A tryptophan in a surface loop, flanked by an asparagine and a proline, is the most distinctive residue of this site on the DUF5071 domain-containing protein from Paenibacillus. The binder is a helical miniprotein of 79 residues. All the structures are computed, and every effect comes from comparing predicted interfaces, with nothing measured.

Target sequence: MIEDERLEQIIRSKNYIEHVPELLEGIRDLNWPNASRIVDFLKPRAREVYPFVKNVLSTNDESWIYWVLSELVSSWPNEIVKFLEEDLIVLAENLDIFVETDLLSIEILLNNNLISHQYTRELLENKEAYIKGEIGNFQPELIDEFIELENIRIEILLTDVSQIVDYVKENSKKLHIKDKYEALHRFLKSVQDILMKLDK

Starting binder: MEDLFDRLEEVFRKTGDPEVIRELVDLAVRILGDDLTEEQIEQFRRALYETYKENPEDEDARRFLKFAYIFLRRWRRRR

Computed backbone of the complex, before any changes:
Amino acid sequence: MIEDERLEQIIRSKNYIEHVPELLEGIRDLNWPNASRIVDFLKPRAREVYPFVKNVLSTNDESWIYWVLSELVSSWPNEIVKFLEEDLIVLAENLDIFVETDLLSIEILLNNNLISHQYTRELLENKEAYIKGEIGNFQPELIDEFIELENIRIEILLTDVSQIVDYVKENSKKLHIKDKYEALHRFLKSVQDILMKLDK
Amino acid sequence: MEDLFDRLEEVFRKTGDPEVIRELVDLAVRILGDDLTEEQIEQFRRALYETYKENPEDEDARRFLKFAYIFLRRWRRRR
Repeated sequence: MIEDERLEQIIRSKNYIEHVPELLEGIRDLNWPNASRIVDFLKPRAREVYPFVKNVLSTNDESWIYWVLSELVSSWPNEIVKFLEEDLIVLAENLDIFVETDLLSIEILLNNNLISHQYTRELLENKEAYIKGEIGNFQPELIDEFIELENIRIEILLTDVSQIVDYVKENSKKLHIKDKYEALHRFLKSVQDILMKLDK
Repeated sequence: MEDLFDRLEEVFRKTGDPEVIRELVDLAVRILGDDLTEEQIEQFRRALYETYKENPEDEDARRFLKFAYIFLRRWRRRR
């Protein structure tokens, strides 16, 4: 993360370009101090910044990739996004159930005419089939337990939210499994939404 | 009646447990969704960051907090 004084130093520098990797480190989480200011500074500077963004997209830090894609790359002109085509295709071909960087990459590619609708449909249908299989592996009895956990959580909300602390402690393992189950369904819906837009 | 957001946020500010915070963010998105204001999102952001700072050695917790903030912000983007 970058402190106020350091950020001001870089922004005022005649040669900010040598500090772009340091700025990108400051947006690994948009939750961090000054991250929004760094985004505002980098966003209009696509031609100078995109070579360093390529390095971020090749990491395994899905949160960092998400913010760079959602806050920078998605706003950039088509001619700059073209330089990132290979990186975006690699991301699109991966699977990221929780953060959905693969689906965000697909949307960026589609918006810039860098991926065919045919190949996009192929990728999404393969992801859809895989996710449906993963959902199908959950036993009905376990799904009933998730429903009961949700009912308890809603009752806590309606009575005394502080009870959530003990609820999480008592159900931690099952809640992690429930989180994956729900992420699979959210991902499936996201895939189906993109497929529907393609068929328009 | 008591603001649902204020009840969630009060627990948010008192807990240091990343798993509790993940559940509270999930509740906020599911129940409040479109009714969340930018000010309320900023209050969640600050609470997430304070918990992140307080857990410097716990990489799993820090990853969960990053995902929670992504989930909070992504909901708004898809609108």

The binder's first two helices lie against the target from R153 to E182. Its third meets the loop around target W32, and its fourth crosses target Y66, W67 and V99. Each candidate is made from the template, the best design so far, and compared with it.

## Candidate 1: I70L

Where I70L is made, the binder's predicted affinity slips. On helix 4, the isoleucine nestles against target S63, Y66, W67 and V99. Leucine keeps the rest but leaves S63, and binder R63 and F67 both lose target E62, despite some gains elsewhere. Branching farther from the backbone probably suits this hollow less well, so I70 stays.

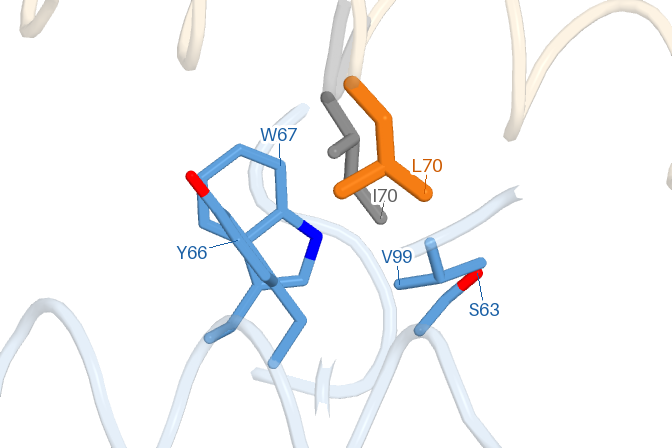
I70L beside target S63, Y66, W67 and V99, with the old side chain gray, the new one orange and target residues blue. Throughout, dashed lines are the polar contacts of just the one model drawn; a bond that most other predictions lack is treated as absent in the text.

## Candidate 2: L27K

If the binder undergoes L27K, its complex is expected to form far less readily. This helix 2 leucine rests against target R153, and with lysine the binder has no reliable placement. A positive charge beside an arginine, in place of a greasy contact, is the likely trouble.

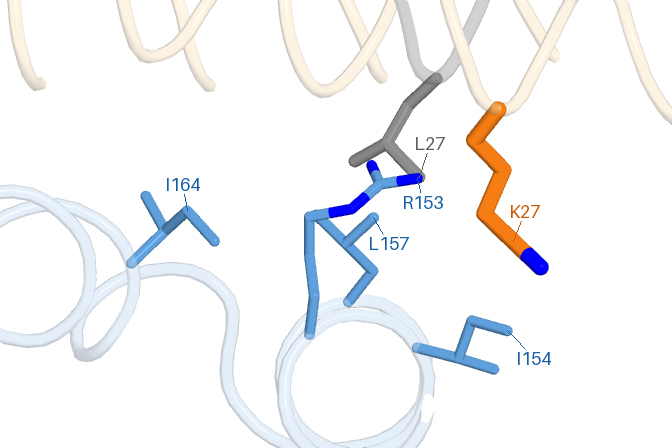
L27K with target R153, I154, L157 and I164.

## Candidate 3: R7F

Applied to this binder, R7F is predicted to be strongly detrimental to binding. From helix 1, the arginine hydrogen-bonds to the backbone of target L157. Phenylalanine has no donor to offer, which may be why the modelled complex becomes uncertain.

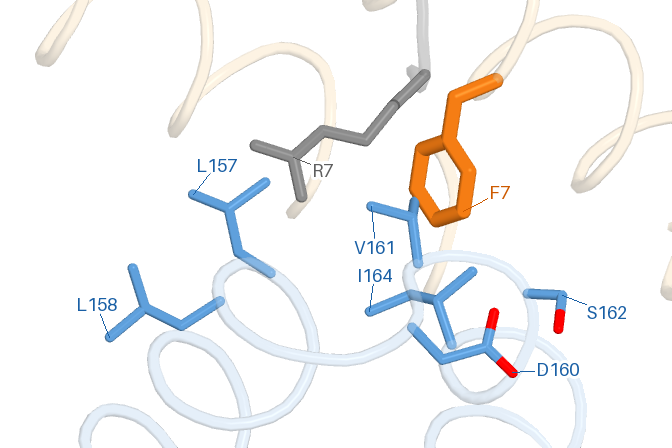
R7F, laid onto the template's pose, near target L157, D160 and V161.

## Candidate 4: F71V

With F71V, computed affinity drops. The helix 4 ring leans on target R186, whereas valine, presumably too short, finds no lasting partner. Binder R63 and F67 also let go of target E62.

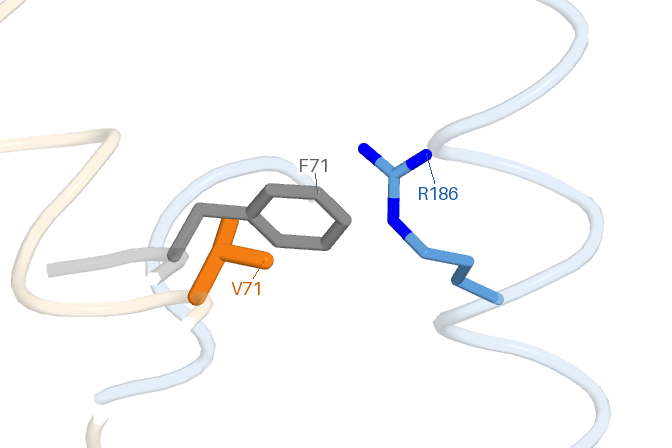
F71V with target R186.

## Candidate 5: E23L

If the binder takes E23L, the complex should form less readily, by prediction. The helix 2 glutamate forms a salt bridge with target R153 and touches V168, but sits near the like charge of D179. Leucine removes that repulsion and keeps V168, while giving up R153. Nearby gains, including binder L24 against target I164, apparently fail to make up for the lost polar link.

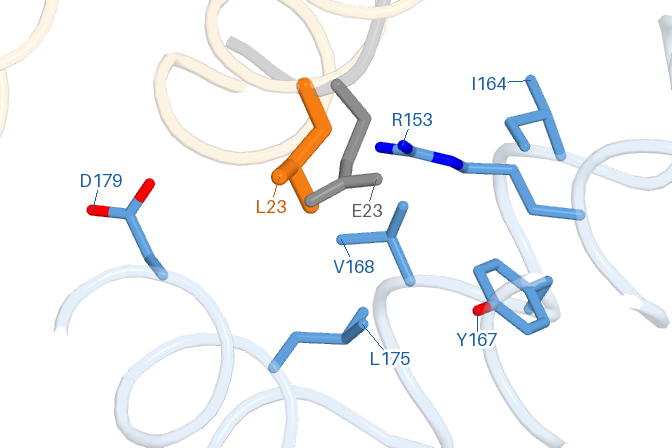
E23L among target R153, V168 and D179.

## Candidate 6: R7I

R7I is predicted to be very harmful to binding. The hydrogen bond to the backbone of target L157 is again impossible, and no trustworthy arrangement emerges. Since aromatic and aliphatic replacements fare alike, the position seems to need arginine's polar tip.

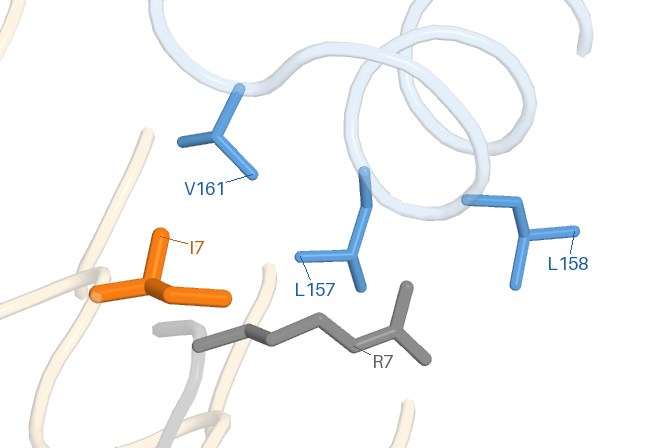
R7I with target L157, L158 and V161.

## Candidate 7: E23N

Where E23N is made, predicted affinity climbs sharply. Asparagine trades the salt bridge with target R153 for a hydrogen bond, keeps V168 and presents no charge to D179. Binder R7, L24 and L27 also pick up target V161, I164 and L157, respectively. Leucine removed the charge too, so the advantage probably lies in being neutral while still holding R153. This candidate becomes the template.

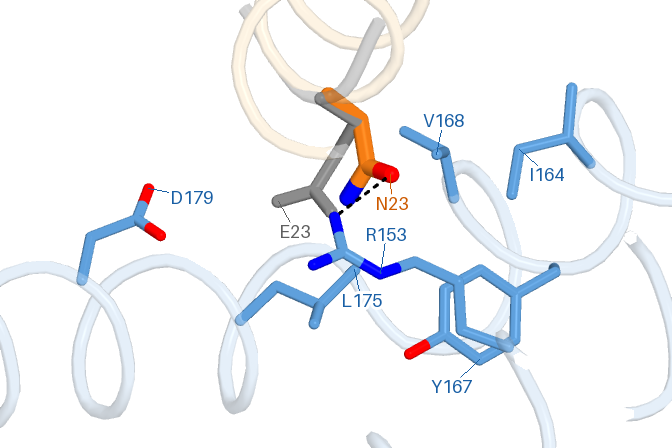
E23N among target R153, V168 and D179.

## Candidate 8: Y49H

If the binder undergoes Y49H, its complex is expected to form much less readily. On helix 3, the tyrosine lies against target M1, W32 and P33, and histidine touches the same residues, so those contacts alone do not explain the drop. Binder R45 does lose its backbone hydrogen bond with target N31, among other shifts. A smaller, more polar ring may seat the loop less firmly.

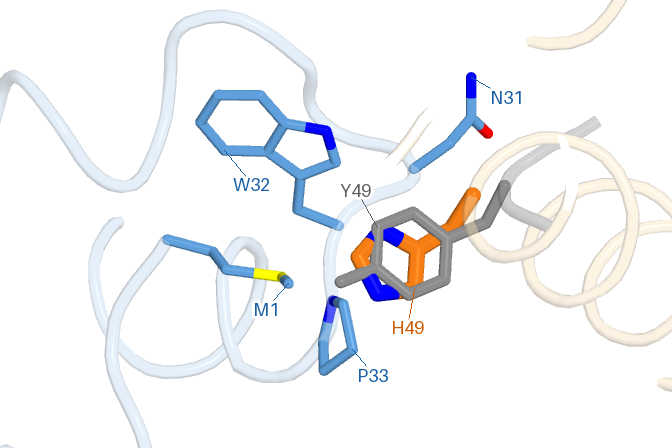
Y49H against target M1, N31, W32 and P33.

## Candidate 9: E19V and Y49Q

Applied together, E19V and Y49Q are predicted to be severely detrimental to binding. Valine cannot make the glutamate's hydrogen bond from helix 2 to target S172, and glutamine offers no ring to W32 and P33. The binder's position is left uncertain, and the blame cannot be divided between the changes.

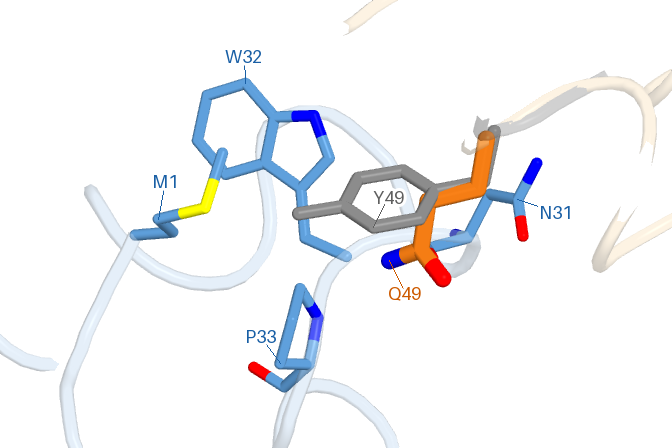
Y49Q, laid onto the template's pose, beside target M1, N31, W32 and P33.

## Candidate 10: Y49K

Where Y49K is made, modelled affinity falls steeply. A flexible, charged chain replaces the ring against target M1, W32 and P33, and no convincing binding mode remains. Together with the histidine result, this suggests the patch wants a broad, largely nonpolar face.

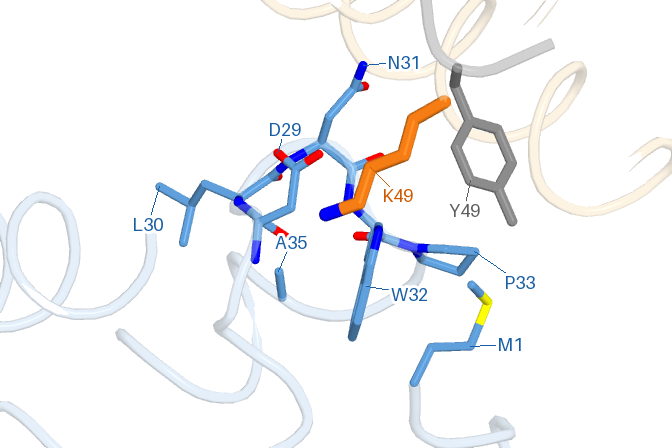
Y49K, laid onto the template's pose, beside target M1 and the loop carrying W32 and P33.

## Candidate 11: F64M and I70V

If the binder undergoes F64M and I70V, its complex is expected to form about as readily. In the template, F64 on helix 4 touches target F98, which methionine does not hold. Valine at 70 loses target V99 but keeps S63, Y66 and W67, perhaps because it branches as isoleucine does. Gains elsewhere, such as binder I31 against target I154, may offset the losses. Neither change is tested alone, and neither is carried forward.

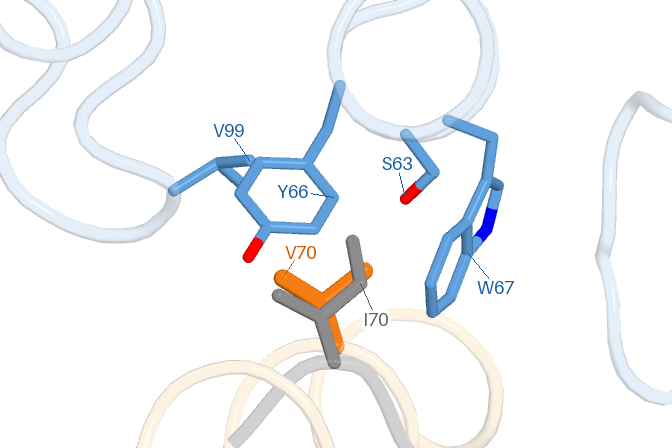
I70V with target S63, Y66, W67 and V99.

## Candidate 12: R78Y

Applied to this binder, R78Y is predicted to be highly unfavorable for binding. At the end of helix 4, arginine pairs with target E100, while tyrosine makes no persistent contact. Binder R45 also loses its hydrogen bonds with target N31, and I70 leaves target V99. The salt bridge may help hold this template in register.

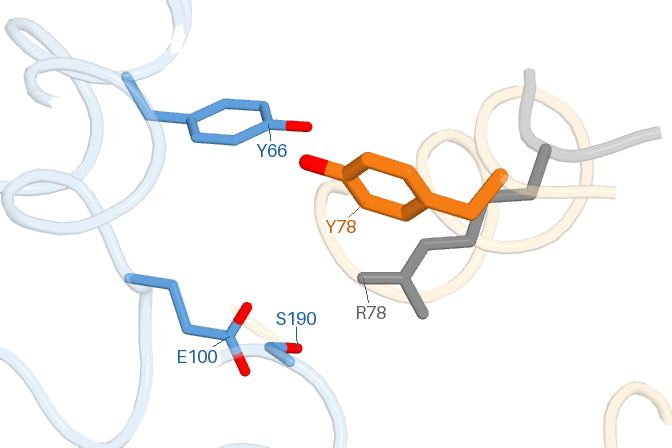
R78Y near target Y66, E100 and S190.

## Candidate 13: R22Y and R73Y

Where R22Y and R73Y are made together, predicted affinity rises. On helix 2, position 22 gives up a salt bridge with target D179 and now only grazes it. On helix 4, Y73 stays against target W67 and replaces the salt bridge to E71 with a hydrogen bond. Binder E19 gains packing with target V168 and S172, and L27 with I154, though R7 loses L157 and V161, and F71 leaves R186. A ring beside W67 is chemically attractive, but neither change can take the credit alone. Both enter the template.

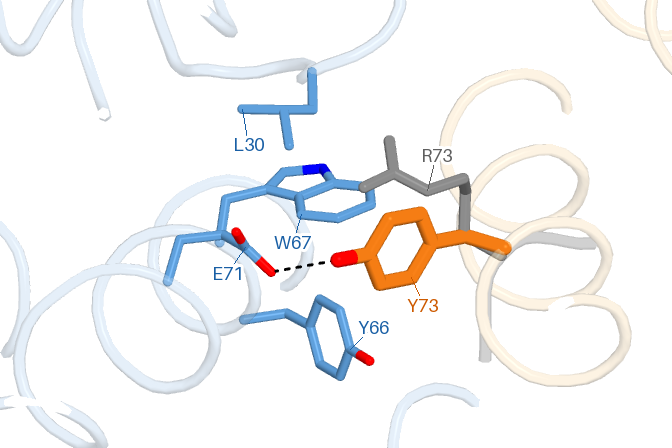
R73Y with target L30, Y66, W67 and E71.

## Candidate 14: M1G

If the binder undergoes M1G, the modelled complex forms about as readily. Neither methionine nor glycine at the binder's N terminus engages the target steadily, which fits the indifference. The template keeps methionine.

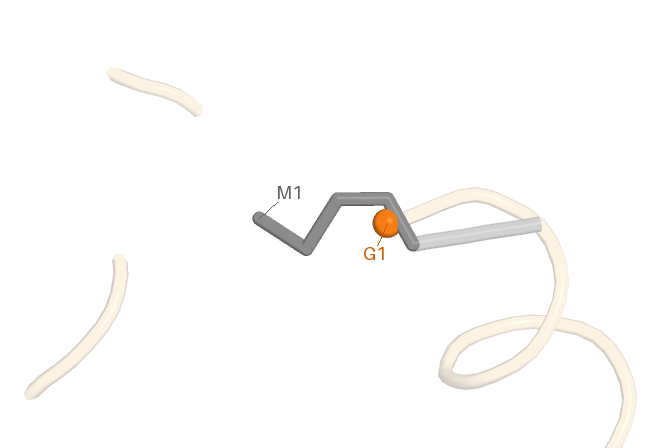
M1G, with no target residue close enough to be drawn.

## Candidate 15: R62M

R62M is predicted to be detrimental to binding. Neither side chain at this helix 4 position keeps in touch with the target, so direct contacts give no explanation. Binder K66 loses its salt bridge with target D61, and R30 its packing against target E150, suggesting an indirect effect. Arginine stays.

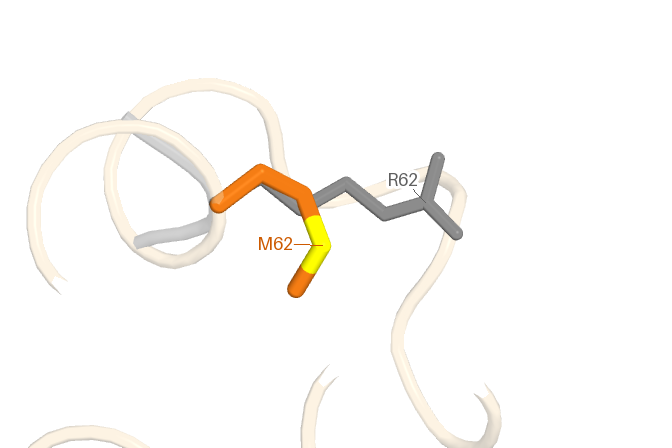
R62M, with no target residue near enough to be drawn.

## What the target wants

The best design is candidate 13, carrying R22Y, E23N and R73Y. Its interface is modelled with confidence, and it is predicted to bind far better than the starting binder.

Final binder: MEDLFDRLEEVFRKTGDPEVIYNLVDLAVRILGDDLTEEQIEQFRRALYETYKENPEDEDARRFLKFAYIFLYRWRRRR

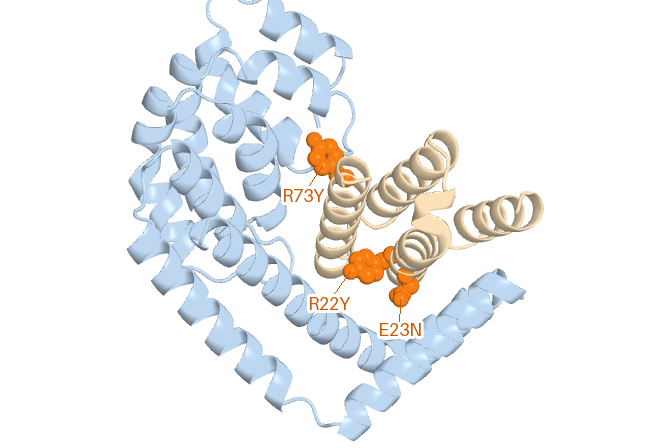
The final complex, with the target pale blue, the binder pale orange and the side chains that differ from the start as orange spheres.

On the binder's first two helices, the predictions favor a small, neutral hydrogen bonder at 23, able to hold target R153 without repelling D179. They favor leucine at 27, against target R153, I154 and L157, and arginine at 7, which ends up paired with target D160.

On the other side, they favor tyrosine at 49 against the target's W32 loop, a beta-branched hydrophobic residue at 70 against Y66 and W67, and phenylalanine at 71. Tyrosines at 22 and 73 are supported only as a pair. Arginines at 62 and 78 look worth keeping, although neither has a steady target contact in the final model.

The changes they disfavor are hydrophobic replacements at 7, leucine at 23 or 70, lysine at 27, a smaller polar or charged residue at 49, and a short side chain at 71.